# Refining a minibinder against adenylate kinase

The target was adenylate kinase from Thermotoga maritima.

Target sequence: MMAYLVFLGPPGAGKGTYAKRLQEITGIPHISTGDIFRDIVKKENDELGKKIKEIMERGELVPDELVNEVVKRRLSEKDCERGFILDGYPRTVAQAEFLDGFLKTQNKELTAAVLFEVPEEVVVQRLTARRICPKCGRIYNLISLPPKEDELCDDCKVKLVQREDDKEETVRHRYKVYLEKTQPVIDYYDKKGILKRVDGTIGIDNVIAEVLKIIGWSDK

Starting binder: QQEREEARNWTPEERREAQKELANEEMEILIAWLQGGTPEDSEEEKRQRRELGRRLLRVMDKFGF

Predicted structure:
Amino acid sequence: MMAYLVFLGPPGAGKGTYAKRLQEITGIPHISTGDIFRDIVKKENDELGKKIKEIMERGELVPDELVNEVVKRRLSEKDCERGFILDGYPRTVAQAEFLDGFLKTQNKELTAAVLFEVPEEVVVQRLTARRICPKCGRIYNLISLPPKEDELCDDCKVKLVQREDDKEETVRHRYKVYLEKTQPVIDYYDKKGILKRVDGTIGIDNVIAEVLKIIGWSDK
Amino acid sequence: QQEREEARNWTPEERREAQKELANEEMEILIAWLQGGTPEDSEEEKRQRRELGRRLLRVMDKFGF
């Protein structure tokens, strides 16, 4: 069974959690842009990784050309031959067009672009619940992974903080930016007839069941 | 509340795995915020984005699995 998937949805929608659970069930690898960037930036002898690291240090946008190249490298690896779940890419129509072109050269095509629909208020609740240990950097979420002792890092026993980026006003602004930037990608996949919408508020077991149905997964 | 109590009773391995998930989510959030910038941003906004970029690199270094 082959499945080539793109996951779309706002930060905090749970895309990574769904992709991991689907990987456990199906063996289809979860391919996140965070992992791709981390891996290539850590390679000391990789010129593309050096470029990306410098761009990030300057707080600049990583150009589509460079993002496309690192994704292409990752999807060319053997574990992606029979499927993948892309999380965090594409983020632009140019990236989506590049992905389609690349897959075509491999005699492959996307099975679906799955959009996890999560209301703004749910995103705000999830993201404003994030806390970070100022000493060790561990991340907690007061809803999904609270510290064992209220307000304290499990390891350092220092008080956790809510970063300015996780404050409600900032989260609401960034959610609106997400909608503006993502809508053209949603429209692109809808026009191609492969967009599938999934209610992201029905609970993980139900979300996973919906995705398995979309790809025609059989336990046998 | 119910989810909060359930997560507190997870094994050390389960909590560690959940921490990896939160770190992965953090990387995706920071990448999204960096890509929200424009050339018309103020000097203060550019400075804030440089801090976001440094934070992203720290998360990648600390929580690379």

Every structure and outcome below comes from prediction, with nothing measured in a lab.

## The central helix and its neighbors

The first variant was N24->R/R58->E. N24, on the binder's central helix, only grazed target D35 and R38, while the binder's R58, on its third helix, had no lasting contact. The pair ranked higher and became the current lead. R24 formed a salt bridge with target D35, and E58 still had no partner. A long, positive side chain reaching an acid is the likelier explanation, though the swaps were not separated.

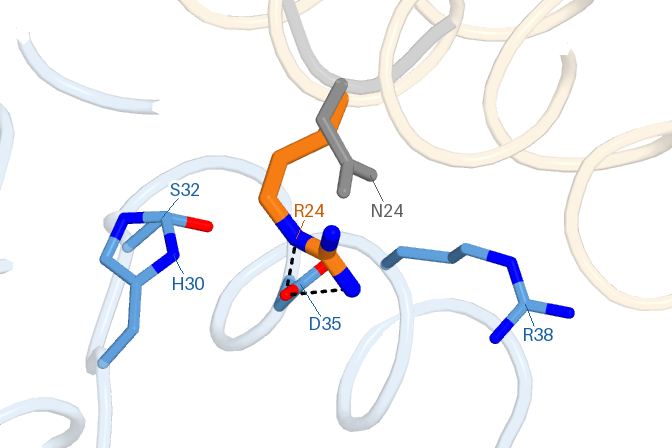
N24->R near target H30, S32, D35 and R38, with the old side chain gray, the new one orange and target residues blue. Throughout, dashed lines are the polar contacts of just the one model drawn; the text follows the consensus of the predictions, so the two can differ.

Next came E28->N/K62->R/F63->Y. E28 hydrogen-bonded to target T33 and G34 and paired with R91, but sat near the like-charged D87. At the binder's tail, K62 bonded to the target's C136 backbone and F63 rested on its R38. The ranking held level, so the lead stayed. N28 traded the salt bridge for hydrogen bonds to target S32 and D87, perhaps shedding attraction and repulsion together. Both tail positions kept their partners.

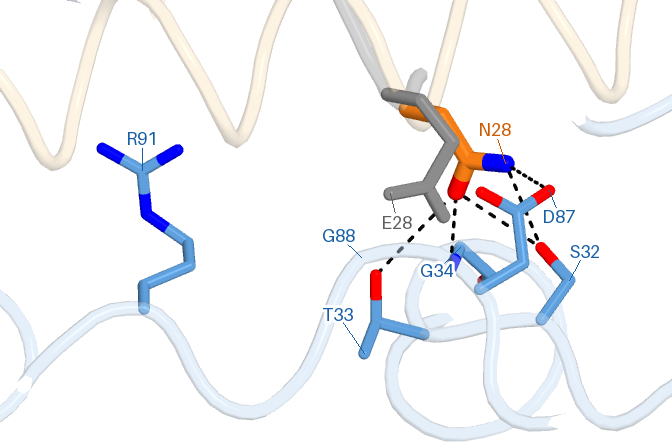
E28->N among target S32, T33, G34, D87 and R91.

E3->I/R49->E changed a first-helix residue that brushed target I143 and a third-helix residue lying against target G59. It ranked about the same and was dropped. I3 met target P146, while E49 still lay against G59, suggesting that this contact depended little on charge.

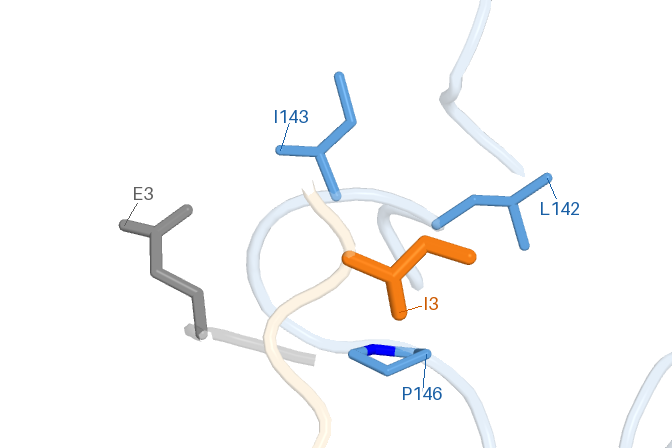
E3->I near target L142, I143 and P146, with the old binder overlaid on the new pose.

W33->R/Q35->E/G36->E put charges at the end of the central helix. W33 had touched target P11, L127 and R174, Q35 had contacted target L61 and R91, and G36 had skimmed target V177 and K181. This variant ranked higher and took over as the lead. R33 made a salt bridge with target D165, despite the positive R174 nearby, and E35 made one with target R91. E36 had only faint contacts. Charge pairing plausibly helped, but no single swap can claim the gain.

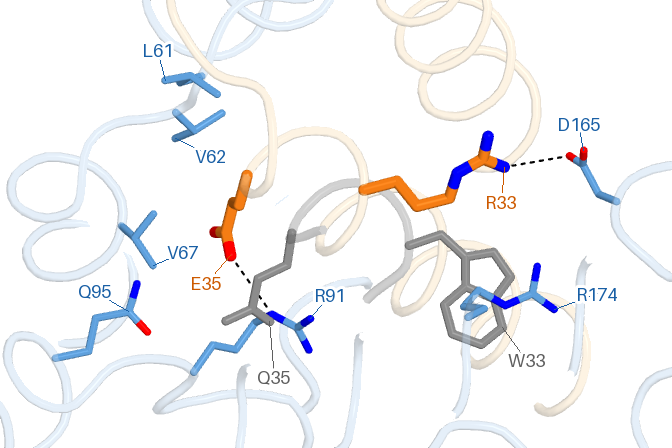
W33->R and Q35->E with target L61, R91, D165 and R174.

In E36->Q/R50->Y/R55->H, that lightly engaged E36 changed along with two third-helix arginines. R50 leaned on target R58, and R55 paired with target D165 close to R163. The result ranked lower. Q36 settled against target V177 and Y50 kept the R58 contact, but H55 lost the salt bridge. That loss may have been the cost, although removing the charge at 36 could also have mattered.

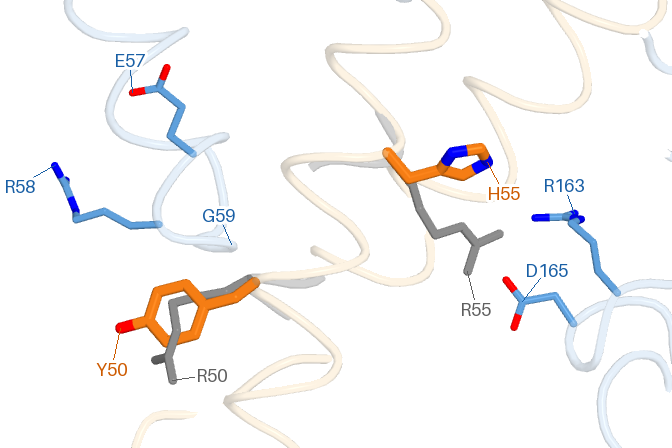
R50->Y and R55->H beside target R58, R163 and D165.

Q19->E altered a central-helix glutamine resting against target R138 and L145. It left the ranking essentially unchanged and was not kept. E19 gained a salt bridge to target R138 and a hydrogen bond to the I139 backbone. Meanwhile the binder's F63 left target R38, possibly offsetting the gain.

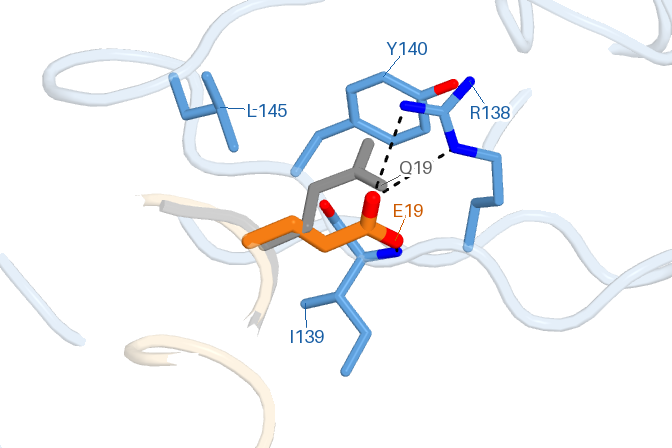
Q19->E beside target R138, I139, Y140 and L145.

E3->Q/R33->W/G37->A involved three sites: E3 against target I143 and S144, R33 paired with target D165, and the loop residue G37 just reaching target L61. It tied with the current lead, which stayed. Q3 and A37 had no stable partners, while W33 lay on target T170 and H173. Aromatic packing may have made up for the salt bridge, so arginine did not look essential here.

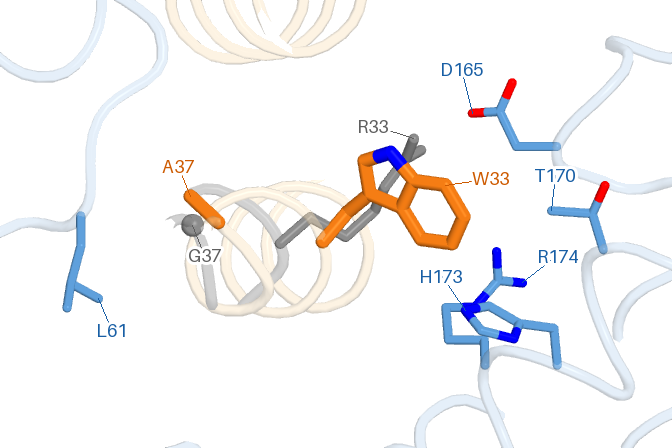
R33->W and G37->A with target L61, D165, T170, H173 and R174.

I31->L reshaped a central-helix side chain that sat against target F37. The ranking hardly moved, and isoleucine remained. L31 kept that contact and added target T33, suggesting that either branched hydrocarbon fits beside the aromatic ring.

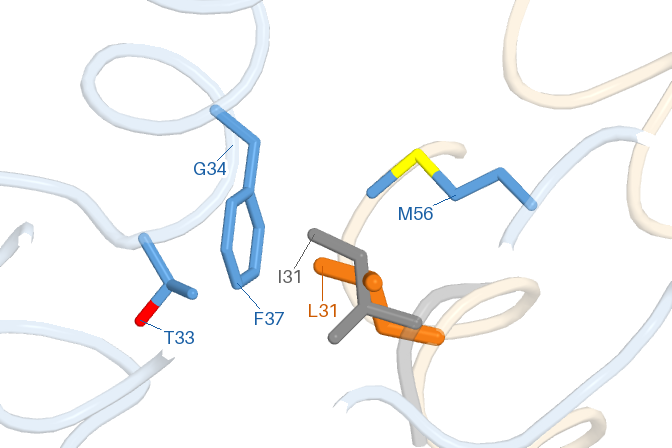
I31->L near target T33, G34, F37 and M56.

## Around the target's L145 loop and D87

W10->R/L52->H replaced a loop tryptophan lying on target L145 and a third-helix leucine with no persistent target contact. This variant ranked lower. R10 hydrogen-bonded to the target's S144 backbone but gave up L145, and H52 scarcely reached target D165. Losing hydrophobic cover on L145 is a likely cause, though histidine might also have unsettled the binder's own packing.

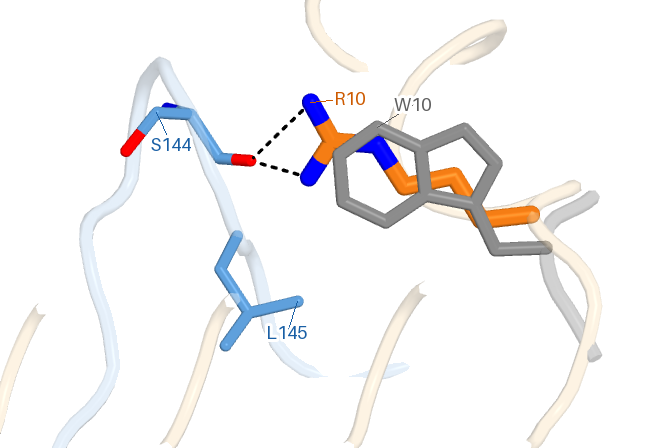
W10->R beside target S144 and L145.

A18->I/E28->Q/R33->H ran along the central helix. A18 touched target L145, E28 now paired with target K15 near D87, and R33 paired with target D165. The combination ranked slightly lower. I18 stayed on L145, Q28 hydrogen-bonded to target S32, D87 and G88, and H33 bonded to target R174. Giving up both salt bridges may explain the dip, since earlier variants had tolerated a neutral residue at either position.

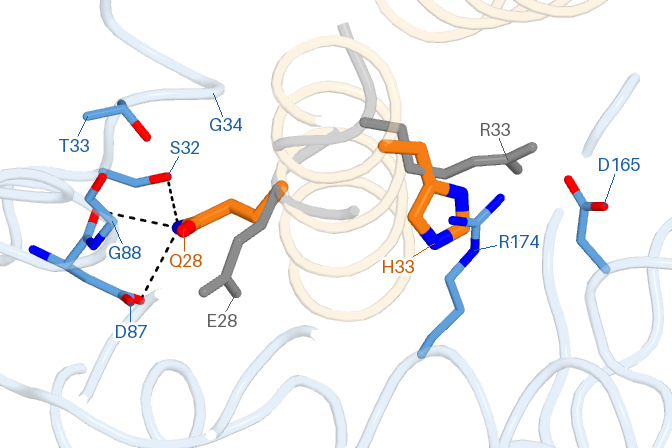
E28->Q and R33->H with target S32, D87, G88, D165 and R174.

With E3->Q/R8->E/E26->D, the changes fell on E3 against target I143 and S144, R8 along target P146 to K148 and paired with D150, and E26 bridging target R130 and R163. The rank was about equal, and the lead held. Q3 retained S144, and the shorter D26 preserved both salt bridges. E8 lost its steady contacts, so R8 apparently mattered less than its many interactions suggested.

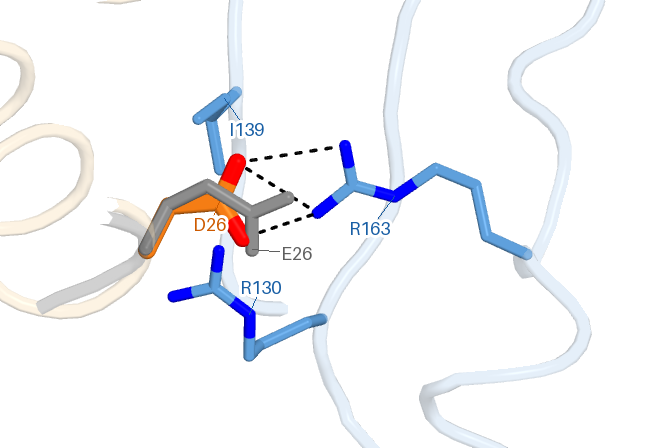
E26->D near target R130, I139 and R163.

Q19->E/E28->N combined two earlier swaps, with Q19 starting against target R138 and L145, and E28 against target P11 and K15. It ranked alongside the lead without replacing it. E19 paired with target R138, while N28 exchanged the K15 salt bridge for hydrogen bonds to target S32 and G34. Both swaps had already appeared in level variants, so each probably had little effect here.

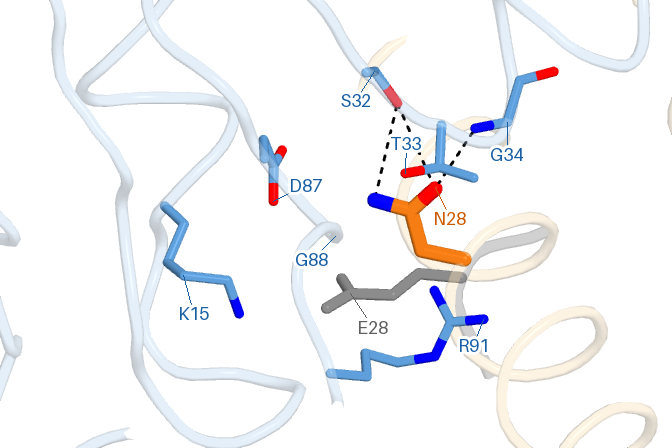
E28->N among target K15, S32, G34, D87 and R91.

## The target's R138 strand and R38 helix

R50->W/K62->W/F63->Y placed large aromatics in the binder's third helix and tail, where the old residues contacted target R58, C136 and R38, respectively. The ranking stayed put, and so did the lead. W50 added a hydrogen bond to the target's E57 backbone, W62 covered target C136 and G137, and Y63 bonded to target D35. Binder R4 and R8 both lost salt bridges to target D150, which may have cancelled any benefit.

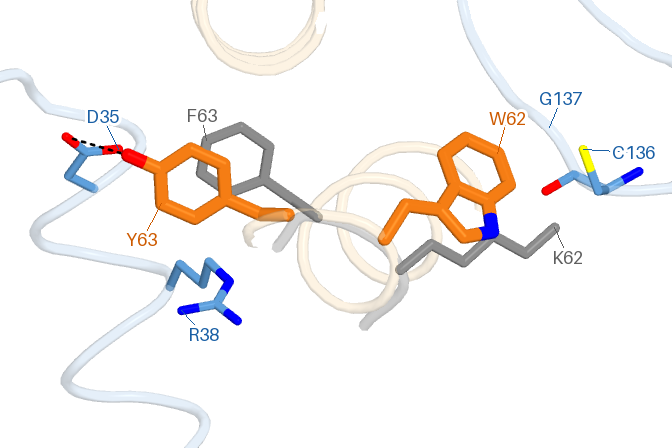
F63->Y and K62->W with target D35, R38, C136 and G137.

R4->A/I29->E/F63->Y spanned the binder. R4 touched target P146 and paired with D150, I29 lay against target P11 and R174, and F63 rested on target R38. Ranking slightly higher, it became the current lead. A4 kept P146 and made a backbone-to-backbone hydrogen bond with target I143. E29 formed a salt bridge with target R130, and Y63 bonded to the target's I139 backbone. An acid plausibly suits the arginine-rich surroundings of position 29, but the small gain belongs to the trio.

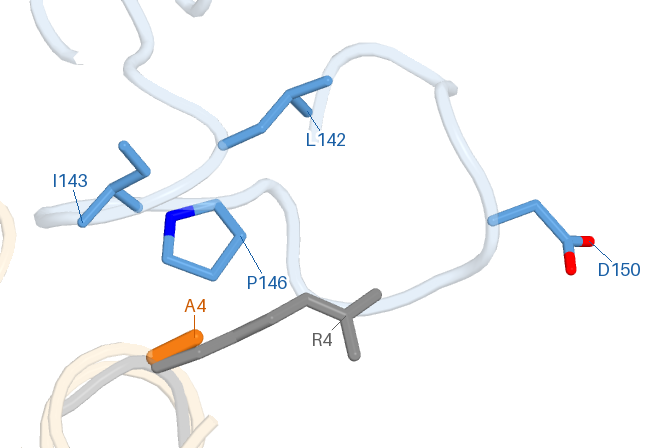
R4->A near target L142, I143, P146 and D150.

E3->Q/A4->E/Q19->E changed the two residues lying along target I143, S144 and P146, plus Q19, now hydrogen-bonded to target R138. It made no clear difference to the rank and was set aside. E19 again paired with R138, but Q3 and E4 only brushed the target loop, perhaps trading one contact for another.

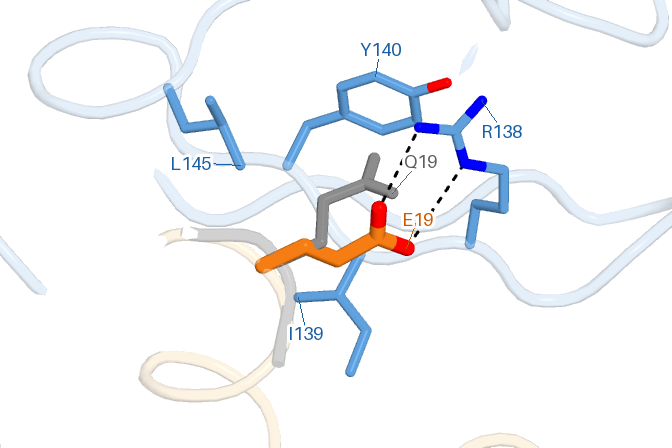
Q19->E with target R138, I139, Y140 and L145.

A23->W enlarged a central-helix alanine that just grazed target I139. It ranked slightly lower. W23 made fuller contact with I139, but binder Q19 came off target L145 and binder E21 off target K20. The bulky ring may have nudged the helix out of position.

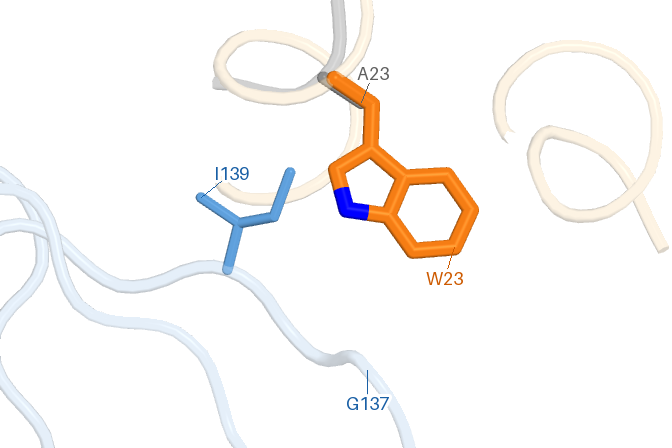
A23->W beside target G137 and I139.

Q19->E then returned alone, replacing the glutamine that bonded to target R138 and touched L145. This time it ranked slightly higher and was carried forward. E19 lay against R138 and formed the familiar salt bridge. That pairing had also appeared in three level variants, so its benefit seems small and dependent on the surrounding sequence.

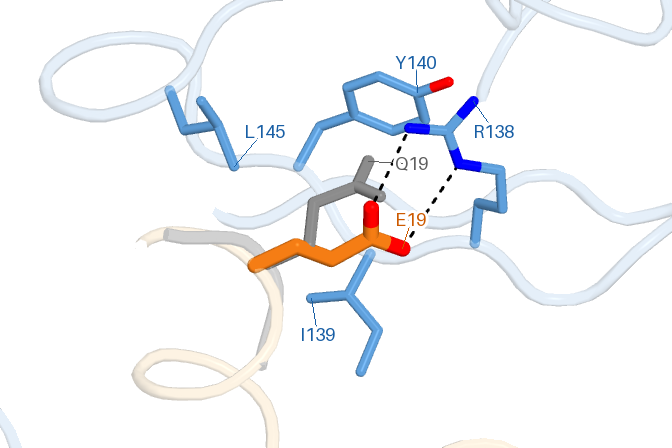
Q19->E next to target R138, I139, Y140 and L145.

R24->N/E35->Q/M60->I reversed two earlier swaps and changed a third-helix methionine. R24 paired with target D35, E35 paired with target R91, and M60 nestled among target F37, R38 and M56. The variant ranked about the same and was not adopted. Both salt bridges disappeared, Q35 hydrogen-bonded to target Q95, and I60 touched target R38 and K42. These contacts do not fully explain the tie, but neither bridge appeared indispensable.

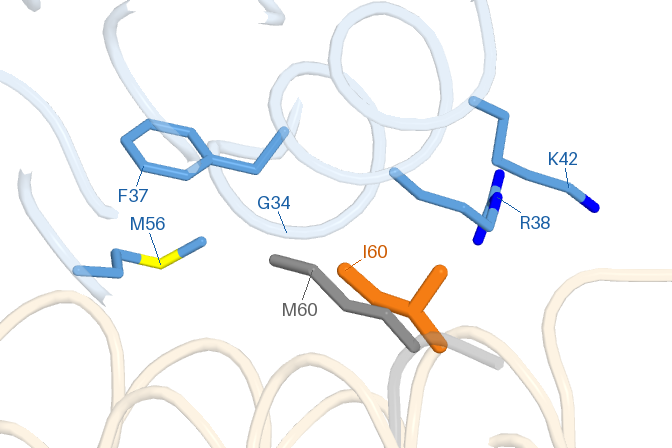
M60->I among target F37, R38, K42 and M56.

## The whole interface

The best design carried R4->A/Q19->E/N24->R/I29->E/W33->R/Q35->E/G36->E/R58->E/F63->Y. It ranked far higher than the starting binder, and its interface was predicted with confidence.

Final binder: QQEAEEARNWTPEERREAEKELAREEMEELIARLEEGTPEDSEEEKRQRRELGRRLLEVMDKYGF

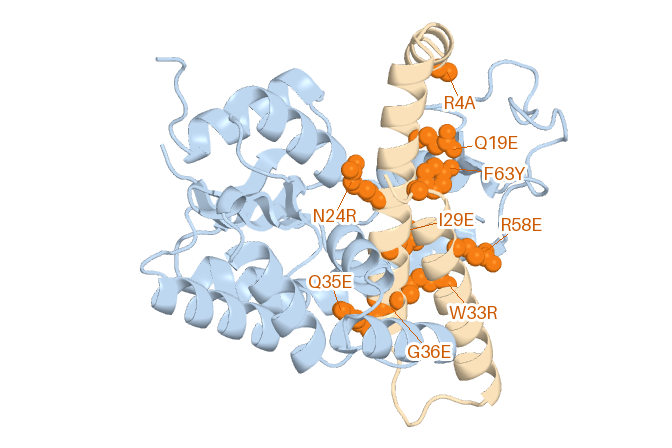
The final complex, with the target pale blue, the binder pale orange and side chains that differ from the start as orange spheres.

The predictions favor a central helix whose charges complement the target's. Binder acids at 19, 26, 29 and 36 met target R138, R163, R130 and R174, respectively, and those at 28 and 35 shared target R91. Binder arginines faced target D35 from position 24 and target D165 from 33 and 55. Most new charges arrived in groups, and several could be removed without a clear penalty, so the overall pattern is better supported than any one bridge.

The favored models also keep hydrophobic side chains on two patches: binder W10, A18 and L22 around target L145, and binder I31, L56, L57 and M60 around target F37 and M56. Leucine served as well as isoleucine at 31. In the tail, Y63 offered a ring and a hydrogen bond to target I139.

The predictions argue against a bulky ring at binder position 23. Less certainly, because those swaps came in combinations, they discourage replacing W10 or L52 with polar residues, neutralizing E36 and R55, or removing the charges at 28 and 33 together. Extra aromatic bulk at 50 and 62 brought no clear gain. What they favor is matched charge along the central helix, a small side chain at 23 and intact hydrophobic cover over target L145.